# Shaping a nanobody against a DUF493 family protein

The target is a DUF493 family protein from Crocinitomicaceae, possibly a single domain of it.

Target sequence: MDDRFEKLRELLENLNYPSVYMYKFIVKQDPNKVAEIKKCFNESAEITTKPSKNGNYISVSVKEMMLNSEAIIERYKAVGQIDNVITL

Starting nanobody sequence: QVKLEESGGGLVQAGGSLRLSCAASGRLSSISLHGWFRQTPGKERELVAAITLRYGITHYADSVKGRFTISRDNAKSTVYLQMNSLKPEDTAVYYCAAYDFSDEDIYWGPGTQVTVSS

Backbone model:
Amino acid sequence: MDDRFEKLRELLENLNYPSVYMYKFIVKQDPNKVAEIKKCFNESAEITTKPSKNGNYISVSVKEMMLNSEAIIERYKAVGQIDNVITL
Amino acid sequence: QVKLEESGGGLVQAGGSLRLSCAASGRLSSISLHGWFRQTPGKERELVAAITLRYGITHYADSVKGRFTISRDNAKSTVYLQMNSLKPEDTAVYYCAAYDFSDEDIYWGPGTQVTVSS
């Protein structure tokens, strides 16, 4: 298993569940990328976008009620399969 | 605002190695991403490698996976890019970049030239 989520997992174990969690991603300005990210989350998730002042990038914020830390890790893994998405 | 200073660029033969450094200073409390993009003339800047500061999640362009390694010294607010097995197509200006979540914007360093001769 990829260890890149080790530190995140430790931090997530300290949260209370269920909890609203906010994800933030950066993509190049491409409406298809926002749609691809949206597909990784429940239909009830709240998604907002904000273009950068200095370029062709968009920040994408997703709020979703999460039941446990592993569900959050699964969301990061799903979005991580999408090309050219930077996870904050 | 955050201020970024790159170092470590230069000329190297194909197959060689270089290590880039980028020190961040100024407003650091809201920086959430620190990394490297590169640009060749006439093209847009492309991601090379980045690390998120909160969770340490790393991102690499497919073209550099297995050859480049990003790391960060949190105490020095400095990110490093170890570039191994360099190829002529890695020739570019390498820009340090940082995302500030309070401004929701990307800030850039002045860039450092990397040239890989065949």
């Amino acid at each position: 298993m990829d260890d890149r989520f080790e530190k995140l997992r430790e931090l997530l174990e300290n949260l209370n569940y269920p909890s609203v969690y906010m994800y933030k991603f950066i993509v190049k300005q491409d409406p298809n990328k926002v749609a691809e990210i949206k597909k990784c989350f429940n239909e009830s998730a709240e998604i907002t976008t904000k273009p950068s002042k200095n370029g062709n990038y968009i920040s994408v914020s997703v709020k979703e009620m999460m039941l446990n830390s592993e569900a959050i890790i699964e969301r990061y893994k799903a979005v991580g399969q999408i090309d050219n998405v930077i996870t904050l | 605002q955050v201020k970024l200073e790159e170092s470590g660029g230069g000329l190297v033969q194909a197959g060689g190695s270089l290590r880039l450094s980028c020190a961040a200073s100024g407003r650091l409390s809201s920086i959430s991403l620190h990394g490297w993009f590169r640009q060749t003339p006439g093209k847009e800047r492309e991601l090379v490698a980045a690390i998120t500061l909160r969770y340490g999640i790393t991102h690499y362009a497919d073209s550099v996976k297995g050859r480049f390694t990003i790391s960060r010294d949190n105490a020095k607010s400095t990110v490093y890019l170890q570039m191994n097995s360099l190829k002529p197509e890695d020739t570019a200006v390498y820009y340090c970049a940082a995302y500030d979540f309070s401004d929701e914007d990307i800030y850039w360093g002045p860039g450092t030239q990397v040239t890989v001769s065949s």

The site on the target spans a helical patch (Phe5, Leu8, Tyr76), a face of β-strands (including Lys24, Ile26 and Lys50), and the tail that ends in Ile86, Thr87 and Leu88. The binder is numbered sequentially along its chain, and its variable loops are CDR1, CDR2 and CDR3. Every structure and binding effect described here is computed rather than measured. The starting design has no reliable predicted pose, and each mutant is made from the running best and compared with it.

## CDR2, CDR3 and the two sides of the site

Are Y55W in CDR2 and E104D in CDR3 together expected to increase affinity for the target? Yes, an increase is expected, and both substitutions are carried forward. A defined pose appears, with the binder's Trp55 against the target's Arg4, Leu8, Tyr76, Thr87 and Leu88. Its Asp104 forms a salt bridge with target Lys24, and meets Lys50 through packing and a backbone hydrogen bond. A greasy ring suits the first patch and an acid suits the lysines, but neither substitution can take the credit alone.

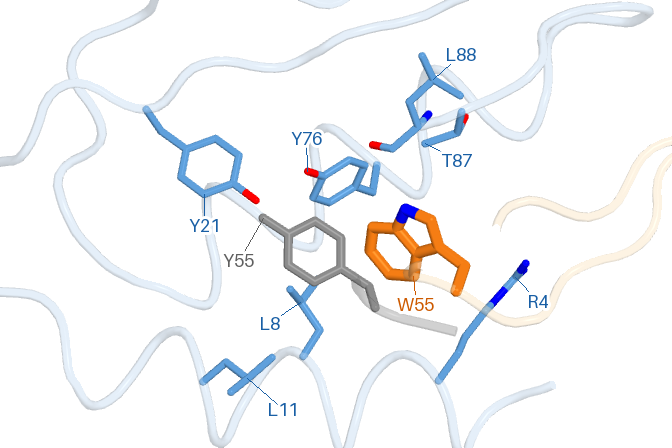
Y55W, with the old side chain in gray, the new one in orange, and target residues including Arg4, Leu8, Tyr76 and Leu88 in blue. Only one of the repeated predictions is pictured each time, with dashes for its possible hydrogen bonds; only those that persist from model to model count as bonds in the text.

Is binding lost with H59F in CDR2? Yes, predicted binding declines. The binder's His59 rests on target Ile86, while the mutant has no dependable pose. Phenylalanine might seem a natural partner for isoleucine, but it is larger and lacks histidine's hydrogen-bonding nitrogens, which may matter beside the tail's backbone.

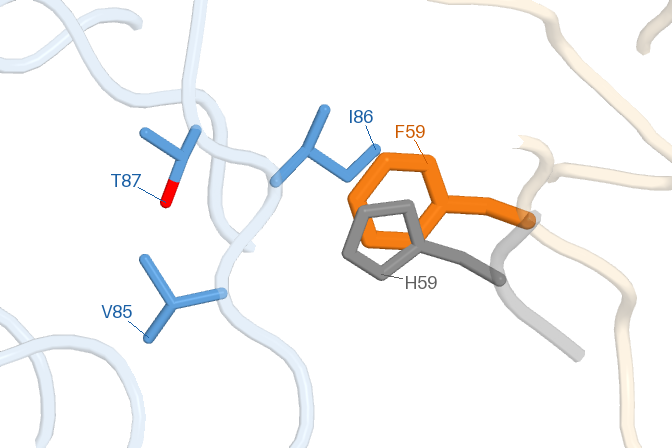
H59F beside target Val85, Ile86 and Thr87.

Is there any binding benefit from W55Y in CDR2 with F101M in CDR3? None; the pair is a predicted liability. In the running best, Trp55 covers the target's helical patch and Phe101 lies against target Lys24. With a smaller, more polar ring at one position and a flexible chain at the other, the pose becomes uncertain. Either change could be responsible.

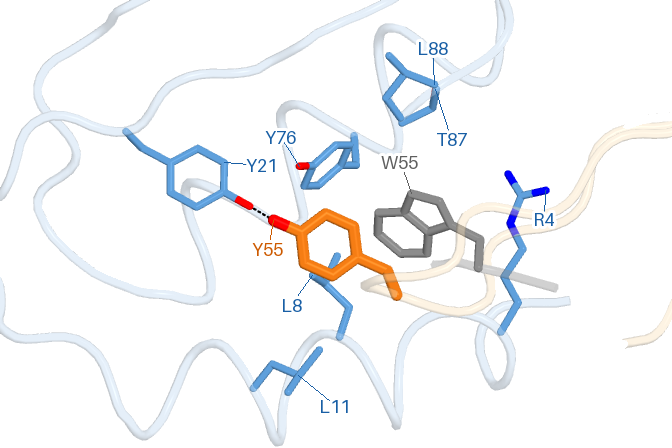
W55Y among target Arg4, Leu8, Tyr76, Thr87 and Leu88.

Hypothetically, would Y107G in CDR3 make this binder worse or better? Neither, by prediction, so tyrosine stays. The binder's Tyr107 only grazes target Lys53, and glycine makes no lasting contact, although binder Asp105 gains a hydrogen bond to the Lys53 backbone. The ring apparently contributes little.

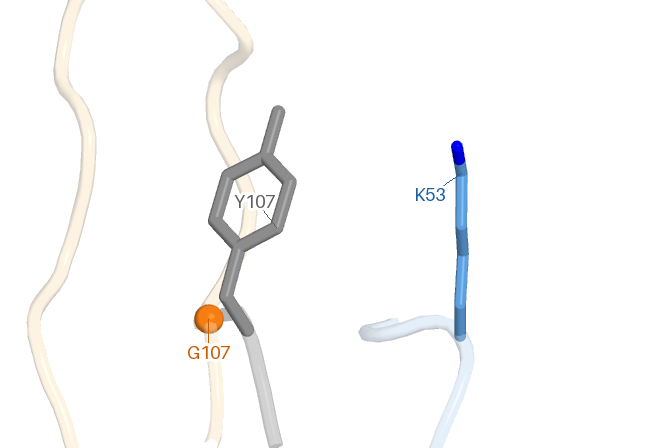
Y107G near target Lys53.

Does W55V in CDR2 help or hurt? It is predicted to help greatly, and the mutant becomes the running best. Valine keeps tryptophan's contacts with target Leu8, Tyr76 and Thr87, and trades Arg4 and Leu88 for Phe5. Nearby, binder Thr52 gains a hydrogen bond to the Thr87 backbone, and both it and binder Ile57 settle against that residue. A compact hydrophobic side chain probably lets the whole loop sit more snugly.

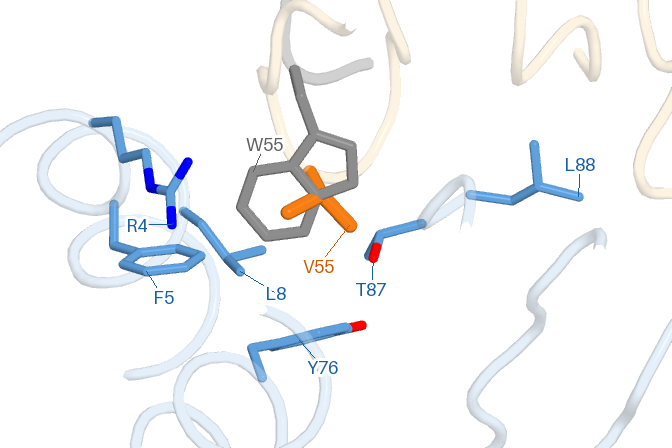
W55V among target Phe5, Leu8, Tyr76 and Thr87.

## CDR3 and the strand face

Does I106F in CDR3 disrupt the binder's association with the target? No, association is predicted to improve, and Phe106 is kept. Isoleucine has no consistent partner here, whereas phenylalanine reaches target Ile26 and Ser52. Binder Glu44 also gains a hydrogen bond to target Asn56, while binder Asp105 loses a salt bridge to Lys53. The longer, flat side chain plausibly covers nonpolar surface that isoleucine cannot reach.

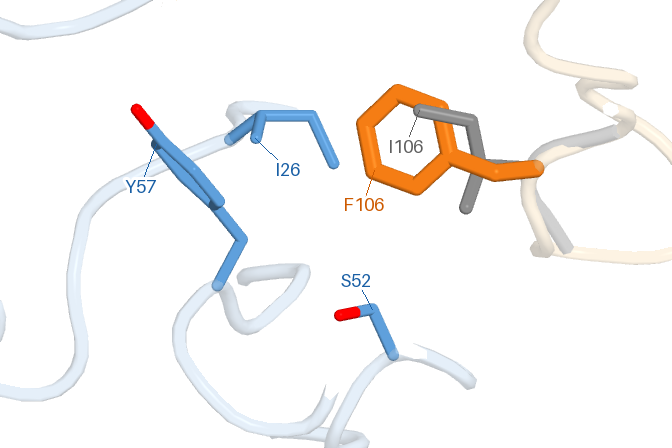
I106F beside target Ile26, Ser52 and Tyr57.

Are D104T and F106Q, both in CDR3, expected to increase affinity? No; a large decrease is expected, and no reliable pose remains. The binder's Asp104 had engaged target Lys24, Lys50 and Ser59, while Phe106 lay on Ile26 and Ser52. The mutant removes a charge and puts a polar amide where the ring was, so the two effects cannot be separated.

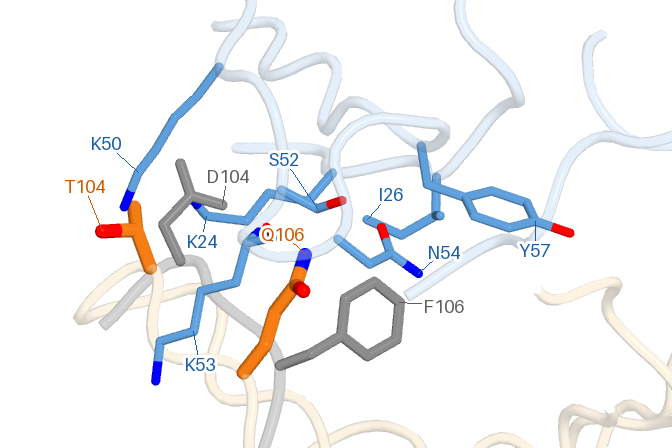
D104T and F106Q, laid onto the earlier design's pose, near target Lys24, Ile26, Lys50 and Ser52.

## The target's tail and helical patch

Is binding lost with T52E in CDR2? Yes, predicted binding falls sharply. The binder's Thr52 hydrogen-bonds to the backbone of target Thr87 and packs against Thr87 and Leu88. Glutamate keeps only the Leu88 contact, and binder Val55 slips off target Phe5. A long, charged side chain seems a poor replacement for a short hydroxyl-bearing one, especially near the target's negatively charged C-terminus.

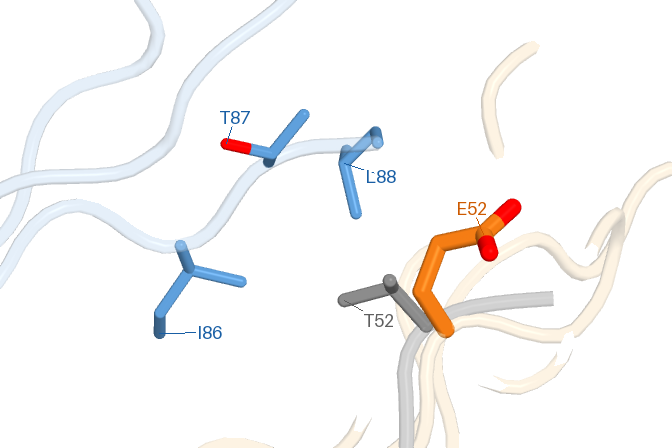
T52E beside target Ile86, Thr87 and Leu88.

Is there any binding benefit from restoring tryptophan in CDR2 with V55W? None; it is a modelled liability. Tryptophan retains valine's partners, adds target Arg4, and hydrogen-bonds to the Thr87 backbone. However, binder Thr52 loses its own bond to that backbone, and binder Leu33 and Leu47 lose their contacts with the tail. The large ring seems to gain contacts at its neighbors' expense.

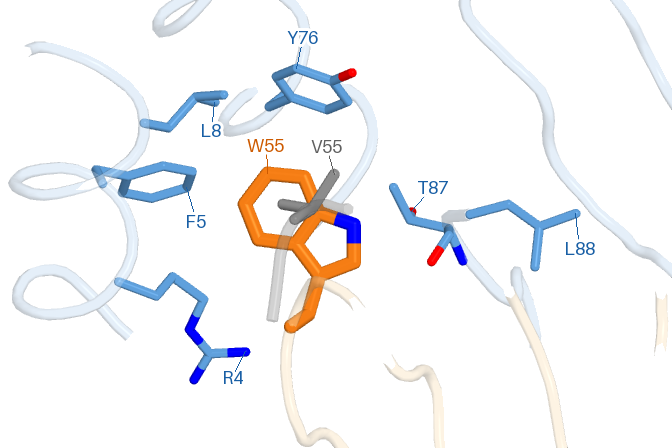
V55W among target Arg4, Phe5, Leu8, Tyr76 and Thr87.

Would L33W in CDR1 make the binder worse or better? Much worse, according to the prediction. The binder's Leu33 touches target Leu88. Tryptophan reaches Ile86 as well, but the pose shifts, and framework residues Phe37 and Glu44 come away from target Tyr57 and Asn56. The added bulk probably cannot fit without moving the whole nanobody.

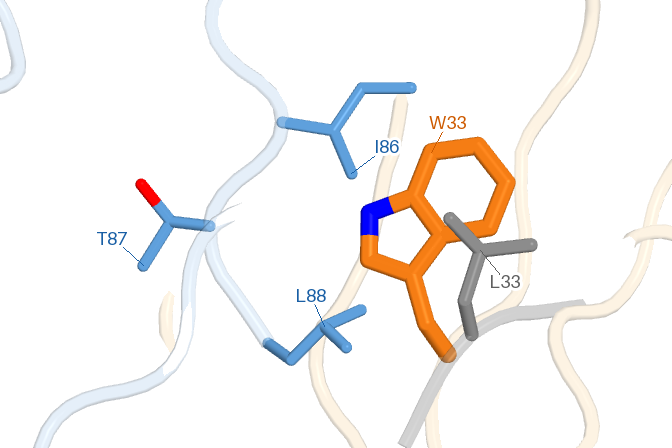
L33W beside target Ile86, Thr87 and Leu88.

Do R54A and V55W together in CDR2 help or hurt? They are predicted to hurt badly. The binder's Arg54 hydrogen-bonds to target Tyr21 and the Leu88 backbone and lies against Leu88, while alanine holds on to nothing. Trp55 adds hydrogen bonds to the tail's backbone, but binder Thr52 loses its hold on Thr87 and Leu88. The drop exceeds that of V55W alone, suggesting that losing arginine adds to the damage.

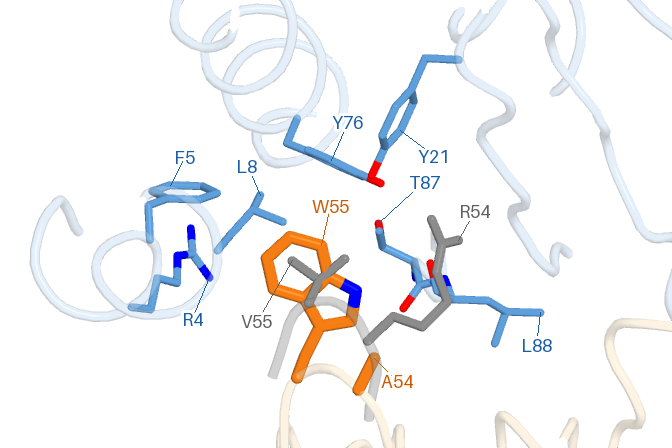
R54A and V55W near target Tyr21, Tyr76, Thr87 and Leu88.

Does T52V in CDR2 with S102I in CDR3 disrupt association? Yes, it is severely disrupted in the model. Valine has threonine's shape without the hydroxyl, so the bond to the target's Thr87 backbone disappears and only the Leu88 contact survives. Binder Val55 also leaves target Phe5 and Tyr76. Position 102 makes no steady contact with either side chain, which points toward the missing hydroxyl, although isoleucine could still alter the shape of CDR3.

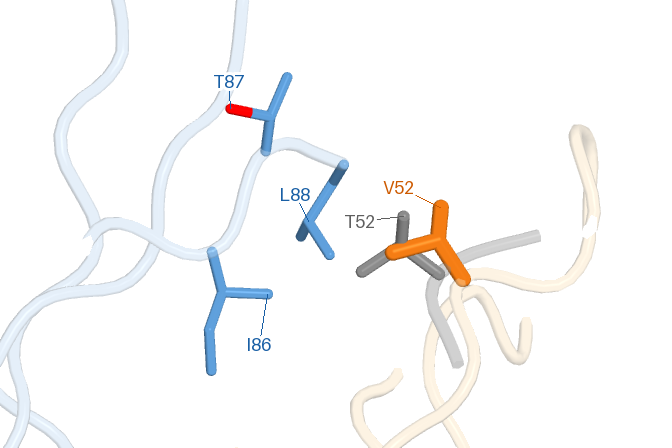
T52V beside target Ile86, Thr87 and Leu88.

Is L33I in CDR1 expected to increase affinity? No; a steep decrease is expected. Isoleucine keeps leucine's contact with target Leu88 and adds Ile86, but the pose shifts and the framework again releases target Tyr57 and Asn56. New salt bridges from binder Glu44 and Asp104 to target Lys28 and Lys50 do not compensate. Since isoleucine is the same size as leucine, this position seems sensitive to shape as well as bulk.

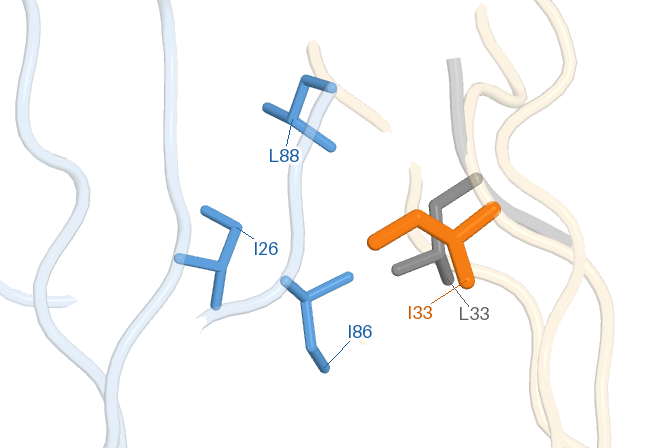
L33I near target Ile26, Ile86 and Leu88.

Is binding lost with T52V and V55W together in CDR2? Yes, computed binding declines. Val52 touches only target Leu88, and binder Arg54 loses its grip on that residue. Compared with valine, Trp55 gains target Arg4 and gives up Phe5. It also hydrogen-bonds to the Thr87 backbone, perhaps partly standing in for Thr52, which could explain why this pair fares less badly than T52V with S102I.

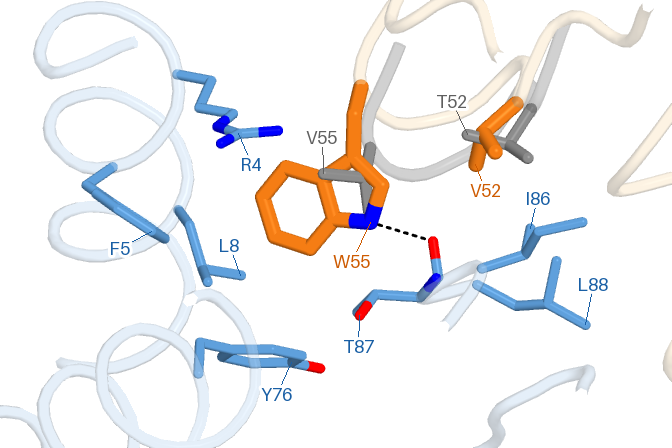
T52V and V55W, with the old binder laid onto the new pose, near target Arg4, Leu8, Tyr76, Thr87 and Leu88.

Is there any binding benefit from T58R in CDR2? Neither benefit nor harm is predicted, and threonine stays. Neither side chain makes a lasting contact with the target, so the added charge has no evident partner. Binder Arg54 loses its bond to the target's Leu88 backbone at no apparent cost.

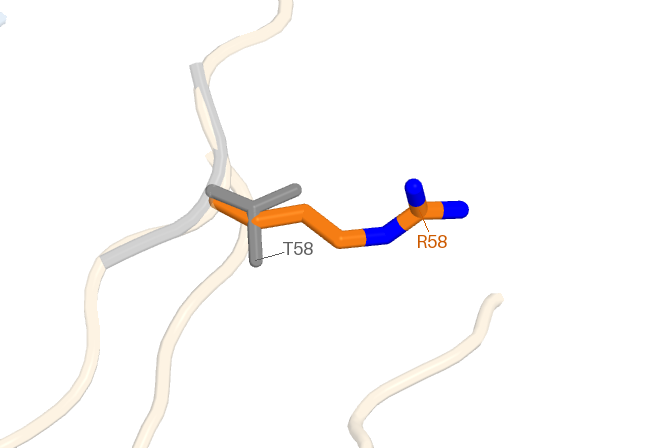
T58R, with no target residue close enough to be drawn.

Would R54A in CDR2, on its own, make the binder worse or better? Worse, the prediction says. Alanine gives up arginine's hydrogen bonds to target Tyr21 and the Leu88 backbone, along with its packing on Leu88. Binder Val55 picks up a Leu88 contact, which does not make up the loss. Arginine's reach and positive charge probably suit the end of the target chain.

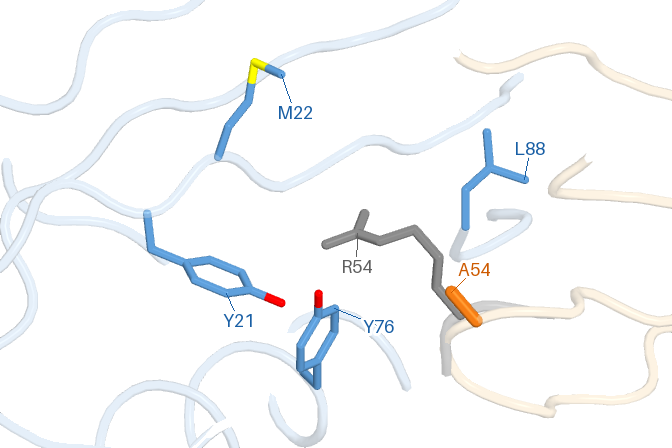
R54A near target Tyr21, Met22, Tyr76 and Leu88.

## The target's lysines and their neighbors

Does F101L in CDR3 help or hurt? Neither, in the model, so phenylalanine stays. Its ring touches target Met22, Lys24 and Leu88, while leucine keeps only Lys24. Binder Arg54 moves its hydrogen bond from target Tyr21 to the Met22 backbone. A smaller hydrophobic group against the lysine's carbon chain appears to suffice.

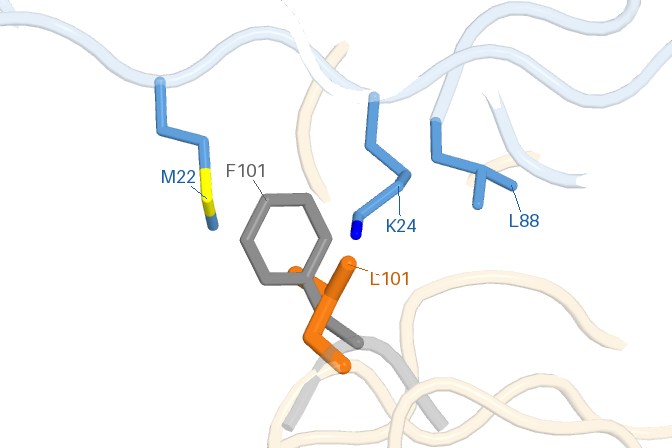
F101L beside target Met22, Lys24 and Leu88.

Does I57V in CDR2 with D104Y in CDR3 disrupt association? No, predicted association is about the same, and neither substitution is kept. The binder's position 57 trades target Thr87 for Phe5. Tyr104 still lies against target Lys50 but loses aspartate's salt bridge to Lys24 and its hydrogen bonds to Lys50 and Ser59. The two substitutions could each be harmless, or they could offset one another.

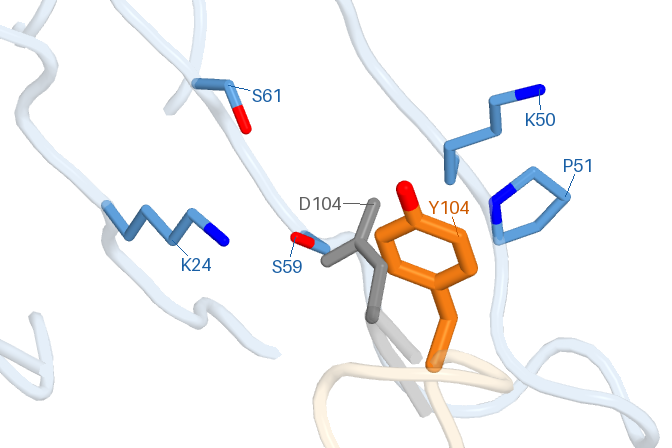
D104Y, from the double mutant, near target Lys24, Lys50 and Ser59.

Is D104Y alone in CDR3 expected to increase affinity? No; little change is expected, and aspartate stays. Tyrosine again keeps only the packing on target Lys50, while binder Glu44 leaves target Asn56 and forms a salt bridge with Lys28. The Lys24 salt bridge therefore looks dispensable, perhaps because ring packing and rearrangements elsewhere compensate. The similar result with and without I57V suggests that it too is tolerated.

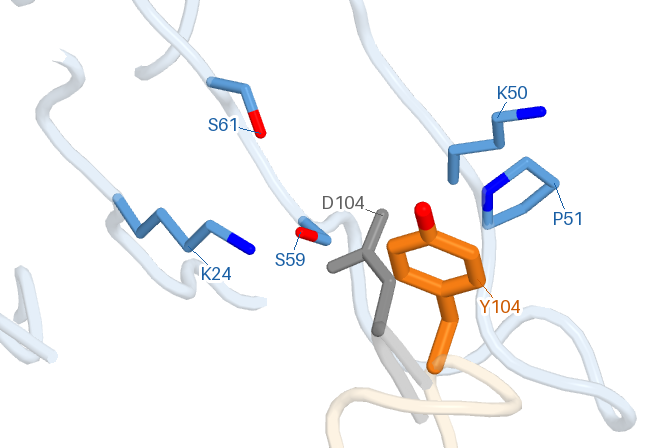
D104Y alone near target Lys24, Lys50 and Ser59.

## The whole interface

The best design overall carries Y55V, E104D and I106F relative to the start. It has a confidently modelled interface and is predicted to bind far better than the starting nanobody.

Final sequence: QVKLEESGGGLVQAGGSLRLSCAASGRLSSISLHGWFRQTPGKERELVAAITLRVGITHYADSVKGRFTISRDNAKSTVYLQMNSLKPEDTAVYYCAAYDFSDDDFYWGPGTQVTVSS

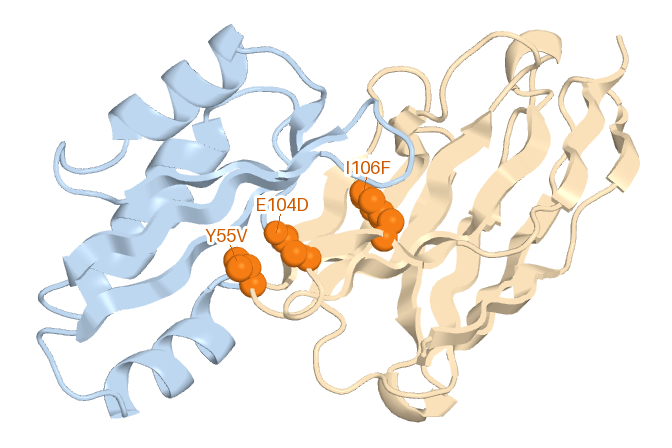
The final complex, with the target in pale blue, the binder in pale orange, and side chains that differ from the start as orange spheres.

The predictions favor a close fit around the target's tail, Ile86 to Leu88. On the binder, that means leucine at 33, a small hydrogen-bonding threonine at 52, a long, positive arginine at 54, and histidine rather than phenylalanine at 59. Against the helical patch of Phe5, Leu8 and Tyr76, they favor a compact hydrophobic valine at 55.

On the strand face, they favor an aromatic ring at binder position 106 to cover target Ile26. There is more freedom beside the target's lysines, where position 101 accepts phenylalanine or leucine and 104 accepts aspartate or tyrosine. Binder positions 58 and 107 appear to matter little.

The changes to avoid are added bulk or altered branching at 33, an acid or probably any loss of the hydroxyl at 52, truncation at 54, large rings at 55, and the pairing of threonine at 104 with glutamine at 106. Extra contacts from one side chain tend to bring no predicted gain when they dislodge its neighbors from the target's tail.